Designing a small protein binder for a Treponema ASCH domain

The target was an ASCH domain-containing protein from Treponema sp.

Target sequence: MDANEYWIKYKKENNLPDGFKYNGELQFGYDADSINRLNALVLCGVKKAACSTLVSYELDMISVPKKNNYYVLTDSMEQAVCIIKDVNVSIMAFNQMYWELAQKEGEDSSMEEWRESHREYFEDEAIELGTEFNDSSLIVFEEFEVVYK

Starting binder sequence: QSERKAELALKAIKYLAEQLEKQNEDNGPDNFSIDPDILKAAMDLLQENAEYARRRRFPRGSGSSGSADSEYRAARAALYRIVRKAEDSSDDDQ

A model of the two together, with the target as the first chain:
Amino acid sequence: MDANEYWIKYKKENNLPDGFKYNGELQFGYDADSINRLNALVLCGVKKAACSTLVSYELDMISVPKKNNYYVLTDSMEQAVCIIKDVNVSIMAFNQMYWELAQKEGEDSSMEEWRESHREYFEDEAIELGTEFNDSSLIVFEEFEVVYK
Amino acid sequence: QSERKAELALKAIKYLAEQLEKQNEDNGPDNFSIDPDILKAAMDLLQENAEYARRRRFPRGSGSSGSADSEYRAARAALYRIVRKAEDSSDDDQ
Repeated sequence: MDANEYWIKYKKENNLPDGFKYNGELQFGYDADSINRLNALVLCGVKKAACSTLVSYELDMISVPKKNNYYVLTDSMEQAVCIIKDVNVSIMAFNQMYWELAQKEGEDSSMEEWRESHREYFEDEAIELGTEFNDSSLIVFEEFEVVYK
Repeated sequence: QSERKAELALKAIKYLAEQLEKQNEDNGPDNFSIDPDILKAAMDLLQENAEYARRRRFPRGSGSSGSADSEYRAARAALYRIVRKAEDSSDDDQ
């Protein structure tokens, strides 16, 4: 079932207005194995957040998420697996992140592990995008809940 | 299919970026101007591929490779900056 069909089913089952729209499709990961693994973490309630650099939204030409945004998560075959709703969005400098918030991503065992893995990724991404990343760079931390599966 | 589509998009993006740079050279940096048909083609290409970028959120264990997806994203970001510069020069109502 594709994302649009899945969204219509969700609206019907929950008596939501016909004009109520979702904010897009979303995948965590880059290949079938990583997408399936991260979707499983979301579905079991371990992964409740995601973190991106603010500049990546501009350079990718996508909207920064807002509270009450809805996304349809898809698998590697672009089939819908669940719907998530953003319940909070925080923008802060990378060095302002703290463990009580960061652990909601569900992918790391400590603040140090979180910081090391995200610094590595954001530095590589910055090279890819032709921009800069450092500890003062702004990040977007979106917290979400599964509202349909 | 997705890899072939990304490869074709990368070639188109690089071509459009080169054409936009040639127009910028002809008009100089202070009078940056762009053929409206080329600008429209670039904007359509960027918008068509924005959904692909939306799907590529931060992944744990991203593969950190110089894959076709990485080159595509880099090329798109470069084209975006060129197009934004052209828009700021041509339609400065903002």

All structures and effects on binding described here were computed, and none was measured.

1. With phenylalanine in place of the binder's Ala53, predicted binding fell below that of the starting design, which remained the reference. Alanine, in the second helix, had only grazed the target's Asp60. The variant could not be placed reliably on the target, so its contacts offered no explanation.

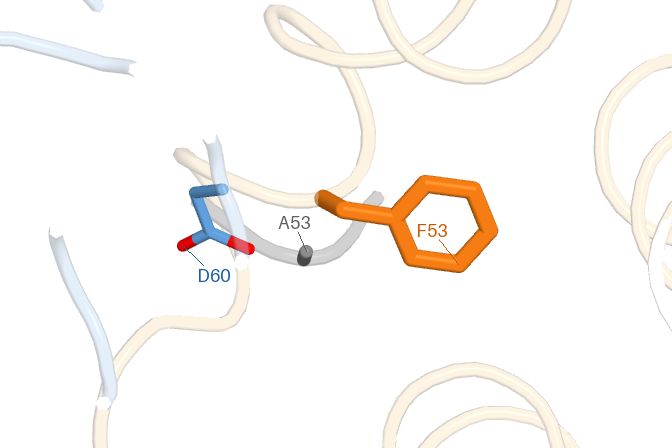
Phenylalanine in place of Ala53 near the target's Asp60, with the old side chain gray, the new one orange and target residues blue. Dashes in these pictures mark polar contacts in a single prediction; the text goes by what most predictions agree on, which may be fewer bonds.

2. Tyrosine in place of Arg60 rendered the binder more potent in the prediction, and the variant became the reference. This loop arginine had engaged the target's Glu107, Asp108 and Ser117. In a shifted pose, tyrosine kept a hydrogen bond to Ser117, lay against Glu107, Ser117, His118, Tyr121 and Phe122, and bonded backbone to backbone with Cys51. A ring apparently suited these largely aromatic surroundings, although the binder's Arg57 also gained a salt bridge to the target's Glu142.

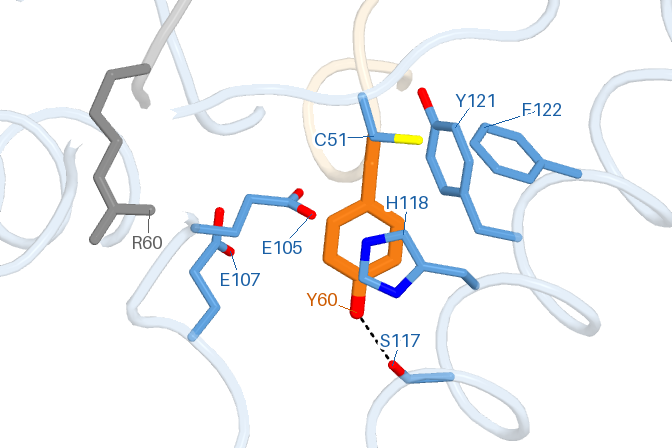
Tyrosine in place of Arg60 among the target's Cys51, Ser117, His118, Tyr121 and Phe122, with the old binder laid onto the new pose.

3. With tryptophan in place of Tyr60, the binder ended up binding worse in the model, and tyrosine stayed. The pose moved, and tryptophan held only the target's Glu107, giving up Cys51, Ser117 and the aromatic cluster. The larger ring system probably did not fit where tyrosine had.

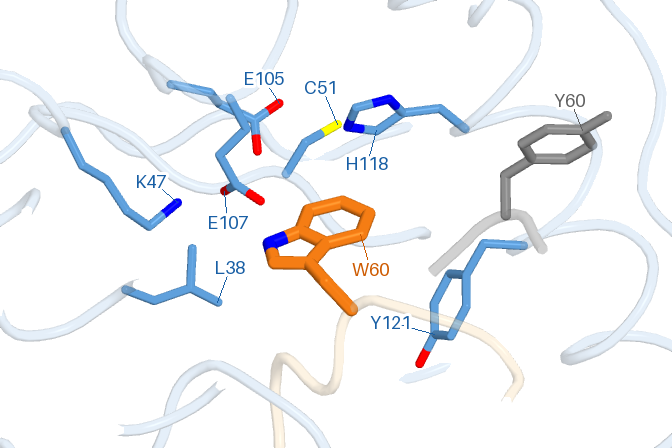
Tryptophan in place of Tyr60 near the target's Cys51, Glu107, His118 and Tyr121, with the old binder laid onto the new pose.

4. For lysine in place of Ser2, binding was expected to hold, and the reference was unchanged. Neither residue, at the start of the first helix, made lasting contact with the target.

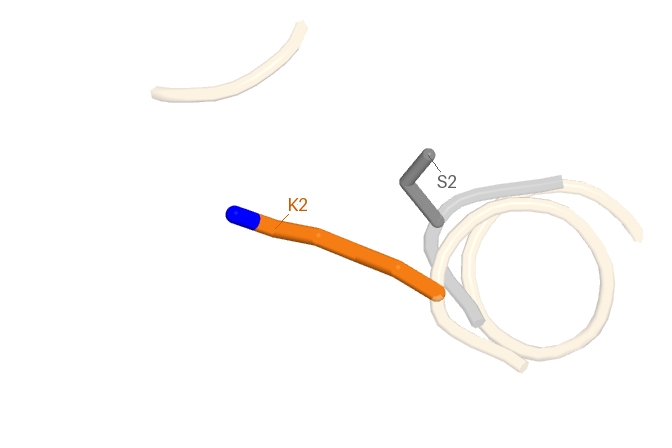
Lysine in place of Ser2, with no target residue close enough to be drawn.

5. The variant with glutamine in place of Arg55, leucine in place of Pro59 and glutamine in place of Arg81 was predicted to bind better and became the reference. Where Arg55 had made little contact, Gln55 formed a backbone hydrogen bond with the target's Glu25. The binder's Leu59 kept proline's packing against the target's Leu26 and Phe28 and traded a backbone bond to Tyr121 for bonds to Gln27 and Gly29, perhaps helped by the backbone NH that proline lacks. Gln81 lost arginine's bond to the target's Leu129, while the binder's Arg56 gained salt bridges to Glu25 and Glu78. No single replacement could be credited.

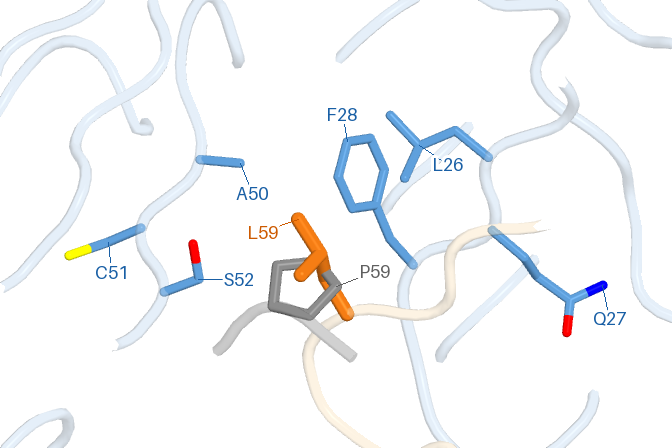
Leucine in place of Pro59 beside the target's Leu26, Gln27 and Phe28.

6. With phenylalanine in place of Ala53, glycine in place of Tyr60 and leucine in place of Gly63, predicted binding was severely impaired, and the variant was dropped. No dependable pose emerged. Ala53 had touched the target's Asp60 and Ile62, Tyr60 had engaged Cys51, Glu105 and Tyr121, and Gly63 had no regular partner. Removing the tyrosine ring was a plausible cause, but was not tested alone.

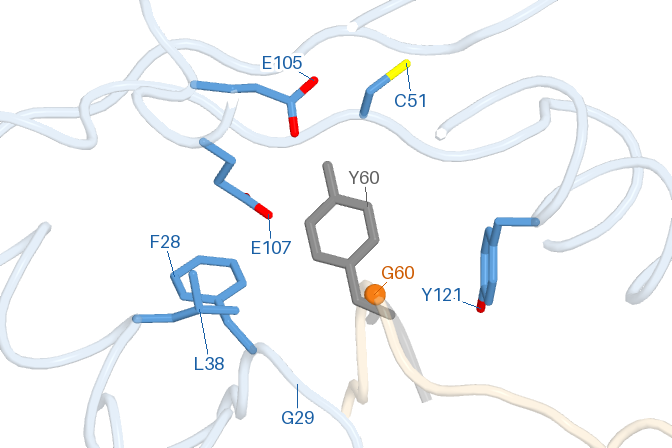
Glycine in place of Tyr60 near the target's Cys51, Glu105 and Tyr121.

7. Serine in place of Gln1, asparagine in place of Phe58, serine in place of Gly63 and asparagine in place of Arg76 together gave a predicted gain and a new reference. Position 1 stayed clear of the target. In the loop, Asn58 exchanged phenylalanine's packing against the target's Gln27 for a hydrogen bond to the Gly29 backbone, Ser63 settled against Tyr30, and the binder's Ser62 gained bonds to Tyr121 and Glu128. These additions may have outweighed the loss of Arg76's salt bridge to the target's Asp60.

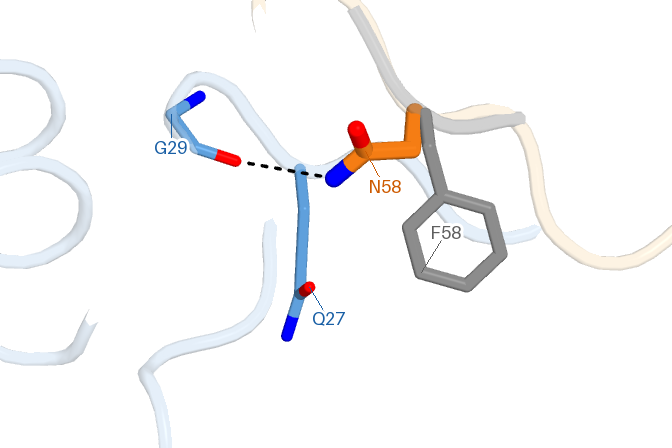
Asparagine in place of Phe58 beside the target's Gln27 and Gly29.

8. Arginine in place of Leu46 made the binder far less potent in the prediction, so leucine was retained. Leucine, in the second helix, had rested against the target's Met61. Arginine kept that contact and bonded to the backbone of the target's Leu59, but the binder's Ser62 lost its bonds to Tyr121 and Glu128, and its Glu3 came near the like-charged Glu78. A long, charged side chain at this hydrophobic contact seemed to unsettle the wider interface.

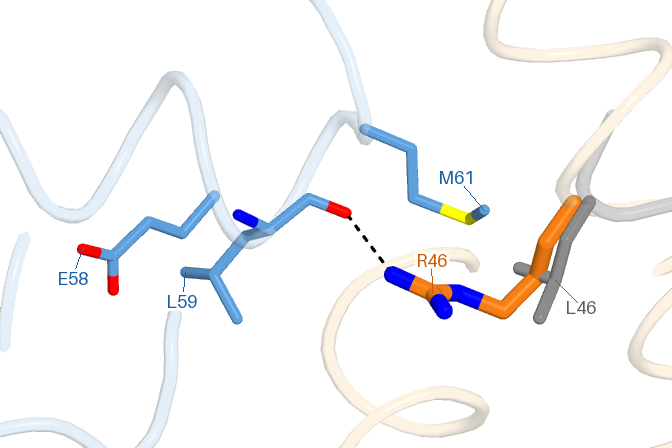
Arginine in place of Leu46 near the target's Glu58, Leu59 and Met61.

9. With lysine in place of Arg56, alanine in place of Gly61 and glutamate in place of Tyr80, the binder ended up with much poorer modelled binding and no credible pose, and the reference stood. Arg56 had paired with the target's Glu78, Gly61 had bonded through its backbone to Tyr121, and Tyr80, in the third helix, had covered Glu58, Leu59 and Met61. Glutamate would remove that ring and put a negative charge near Glu58, though any of the replacements could have been responsible.

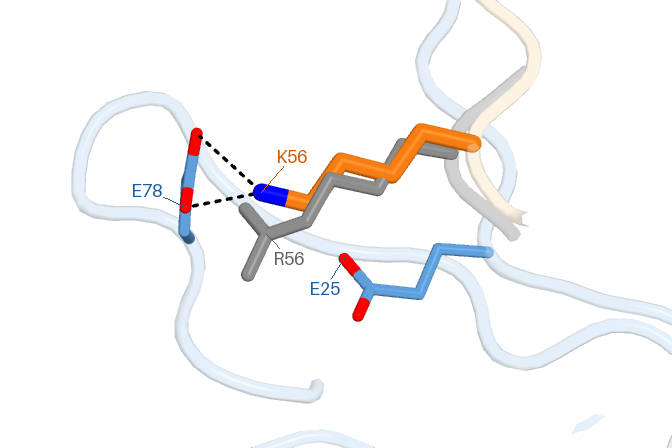
Lysine in place of Arg56 near the target's Glu25 and Glu78.

10. For phenylalanine in place of Ala53, the model expected binding to rise, and the variant became the reference. Alanine had touched only the target's Asp60, whereas the ring also reached hydrophobic Ile62. The binder's Arg57 joined it against Ile62 while losing backbone bonds to Glu25 and Gln27, and Arg56 engaged Gln27. The same replacement had lost ground in trial 1, so its value probably depended on the changes adopted since, several of them in the neighboring loop.

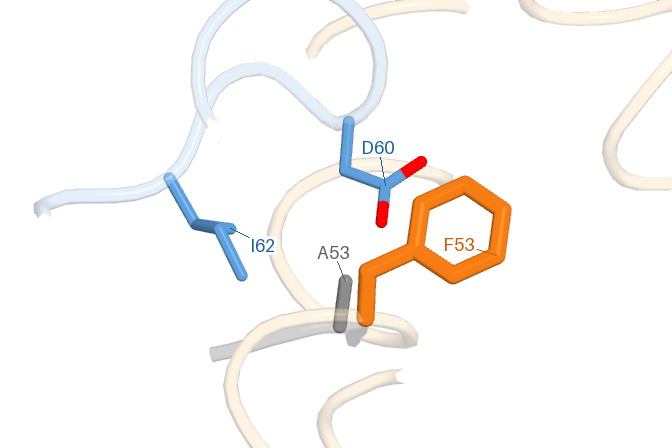
Phenylalanine in place of Ala53 beside the target's Asp60 and Ile62.

11. The variant with proline in place of Ser62 was predicted to bind worse and was set aside. Serine's backbone had hydrogen-bonded to the target's Tyr121, which proline merely brushed, and the binder's Phe53 lost contact with Ile62. Proline's rigid ring and missing NH may have disturbed the loop's fit.

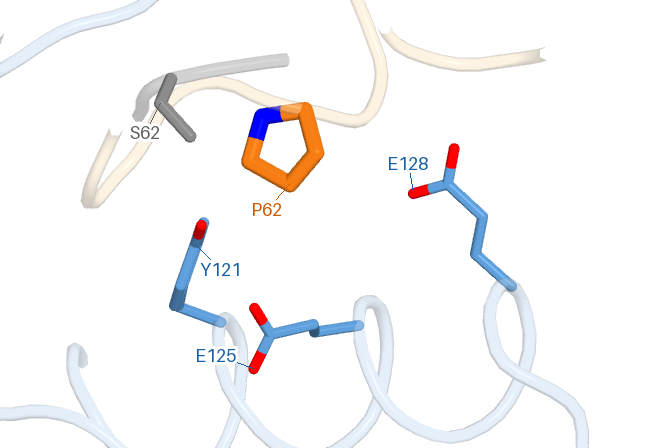
Proline in place of Ser62 near the target's Tyr121, Glu125 and Glu128, with the old binder laid onto the new pose.

12. With lysine in place of Arg73, computed binding was impaired, and arginine stayed. From the third helix, arginine had formed salt bridges to the target's Asp60 and Glu125, bonded to Ser56 and leaned on Leu129. Lysine kept only a faint contact with Leu129. Charge alone seemed insufficient, probably because arginine's longer reach and broad guanidinium group let it serve several partners.

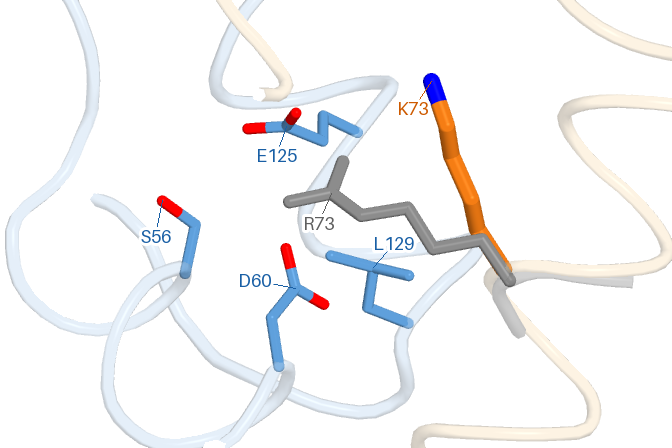
Lysine in place of Arg73 among the target's Ser56, Asp60, Glu125 and Leu129.

13. Leucine in place of Phe53, glutamine in place of Arg57, aspartate in place of Ser62 and isoleucine in place of Ser64 produced a large predicted loss, leaving the reference unchanged. The variant had no trustworthy pose. Arg57 had lain against the target's Leu26, Ile62, Pro65 and Tyr71, bonded to Tyr57 and paired with Glu142, a salt bridge that neutral glutamine cannot make. However, Phe53, Ser62 and Ser64 had also contacted the target, at Ile62, Tyr121 and Tyr30 respectively, so the cause remained unresolved.

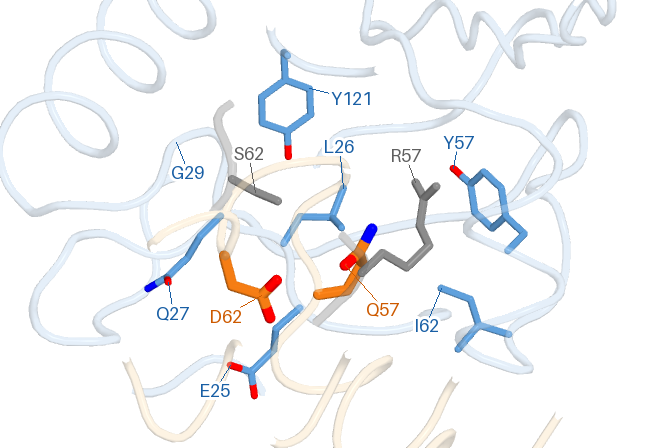
Glutamine in place of Arg57 and aspartate in place of Ser62 near the target's Leu26, Tyr57, Ile62 and Tyr121.

14. Lysine in place of Ser2, glutamine in place of Asn27 and lysine in place of Arg73 rendered the binder less potent in the model and were not kept. Lys2 gained a salt bridge to the target's Glu78, and the binder's position 27 remained out of contact. Lys73 again lost the bonds to the target's Ser56, Asp60 and Glu125, making it the likeliest cause in light of trial 12.

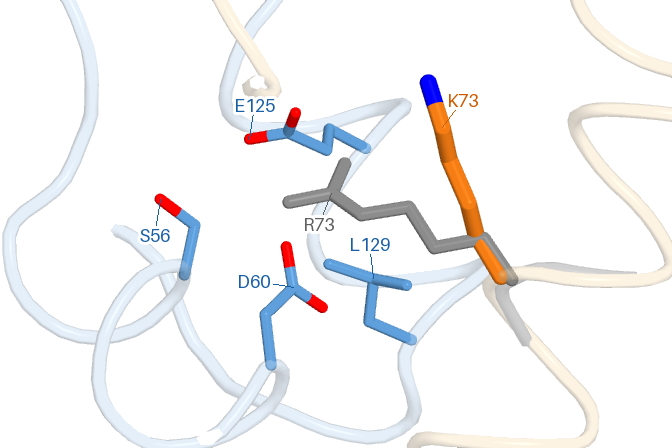
Lysine in place of Arg73 near the target's Ser56, Asp60, Glu125 and Leu129.

15. With tyrosine in place of Phe53, asparagine in place of Leu59, glutamine in place of Tyr60 and arginine in place of Ser70, the binder ended up far weaker in the prediction, and the reference stood. In a shifted pose, Tyr53 lost the target's Ile62, Asn59 lost close packing with Leu26 and Phe28, and Gln60 left the aromatic cluster for Gly29 and Tyr30. Arg70 gained a salt bridge to the target's Glu128, which apparently could not offset so much lost nonpolar contact.

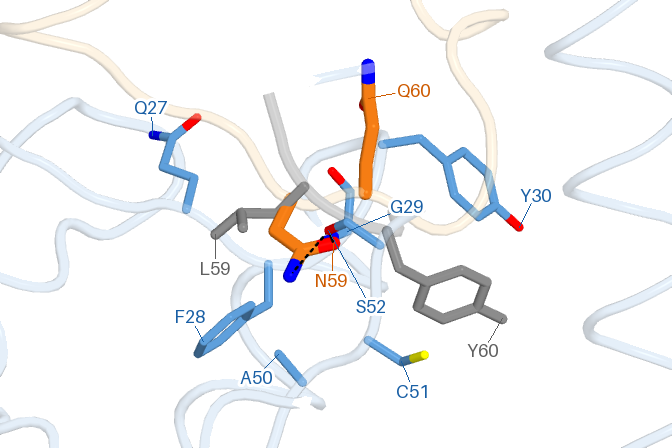
Glutamine in place of Tyr60 and asparagine in place of Leu59 near the target's Phe28, Gly29, Tyr30 and Cys51, with the old binder laid onto the new pose.

The best design was the reference from trial 10, which carried the replacements of trials 2, 5, 7 and 10. It had a confidently modelled interface and was predicted to bind far better than the starting design.

Final binder sequence: SSERKAELALKAIKYLAEQLEKQNEDNGPDNFSIDPDILKAAMDLLQENAEYFRQRRNLYGSSSSGSADSEYRAANAALYQIVRKAEDSSDDDQ

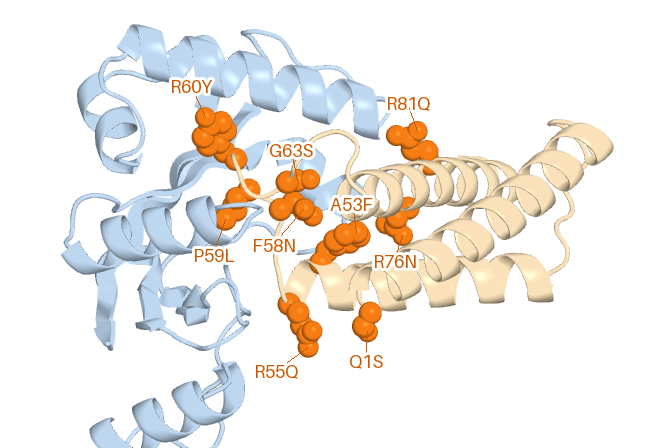
The final complex, with the target pale blue, the binder pale orange and side chains that differ from the start shown as orange spheres.

The predictions favored a binder that laid a loop along the target and supported it with two helices. Single replacements gave the clearest evidence: tyrosine at binder position 60 against the target's His118, Tyr121 and Phe122; arginine at 73 between Asp60 and Glu125; leucine at 46 against Met61; and, in the revised binder, phenylalanine at 53 against Ile62.

Other preferences rested on contacts and combined replacements. These were a nonpolar residue at binder position 59 for the target's Leu26 and Phe28, arginines at 56 and 57 for Glu78 and Glu142, tyrosine at 80 over Glu58, Leu59 and Met61, and small residues at 61 to 63 whose backbones could bond to Tyr121. The predictions disfavored tryptophan or a return to arginine at 60, arginine at 46, proline at 62 and lysine at 73, as well as changing several of these anchoring residues at once.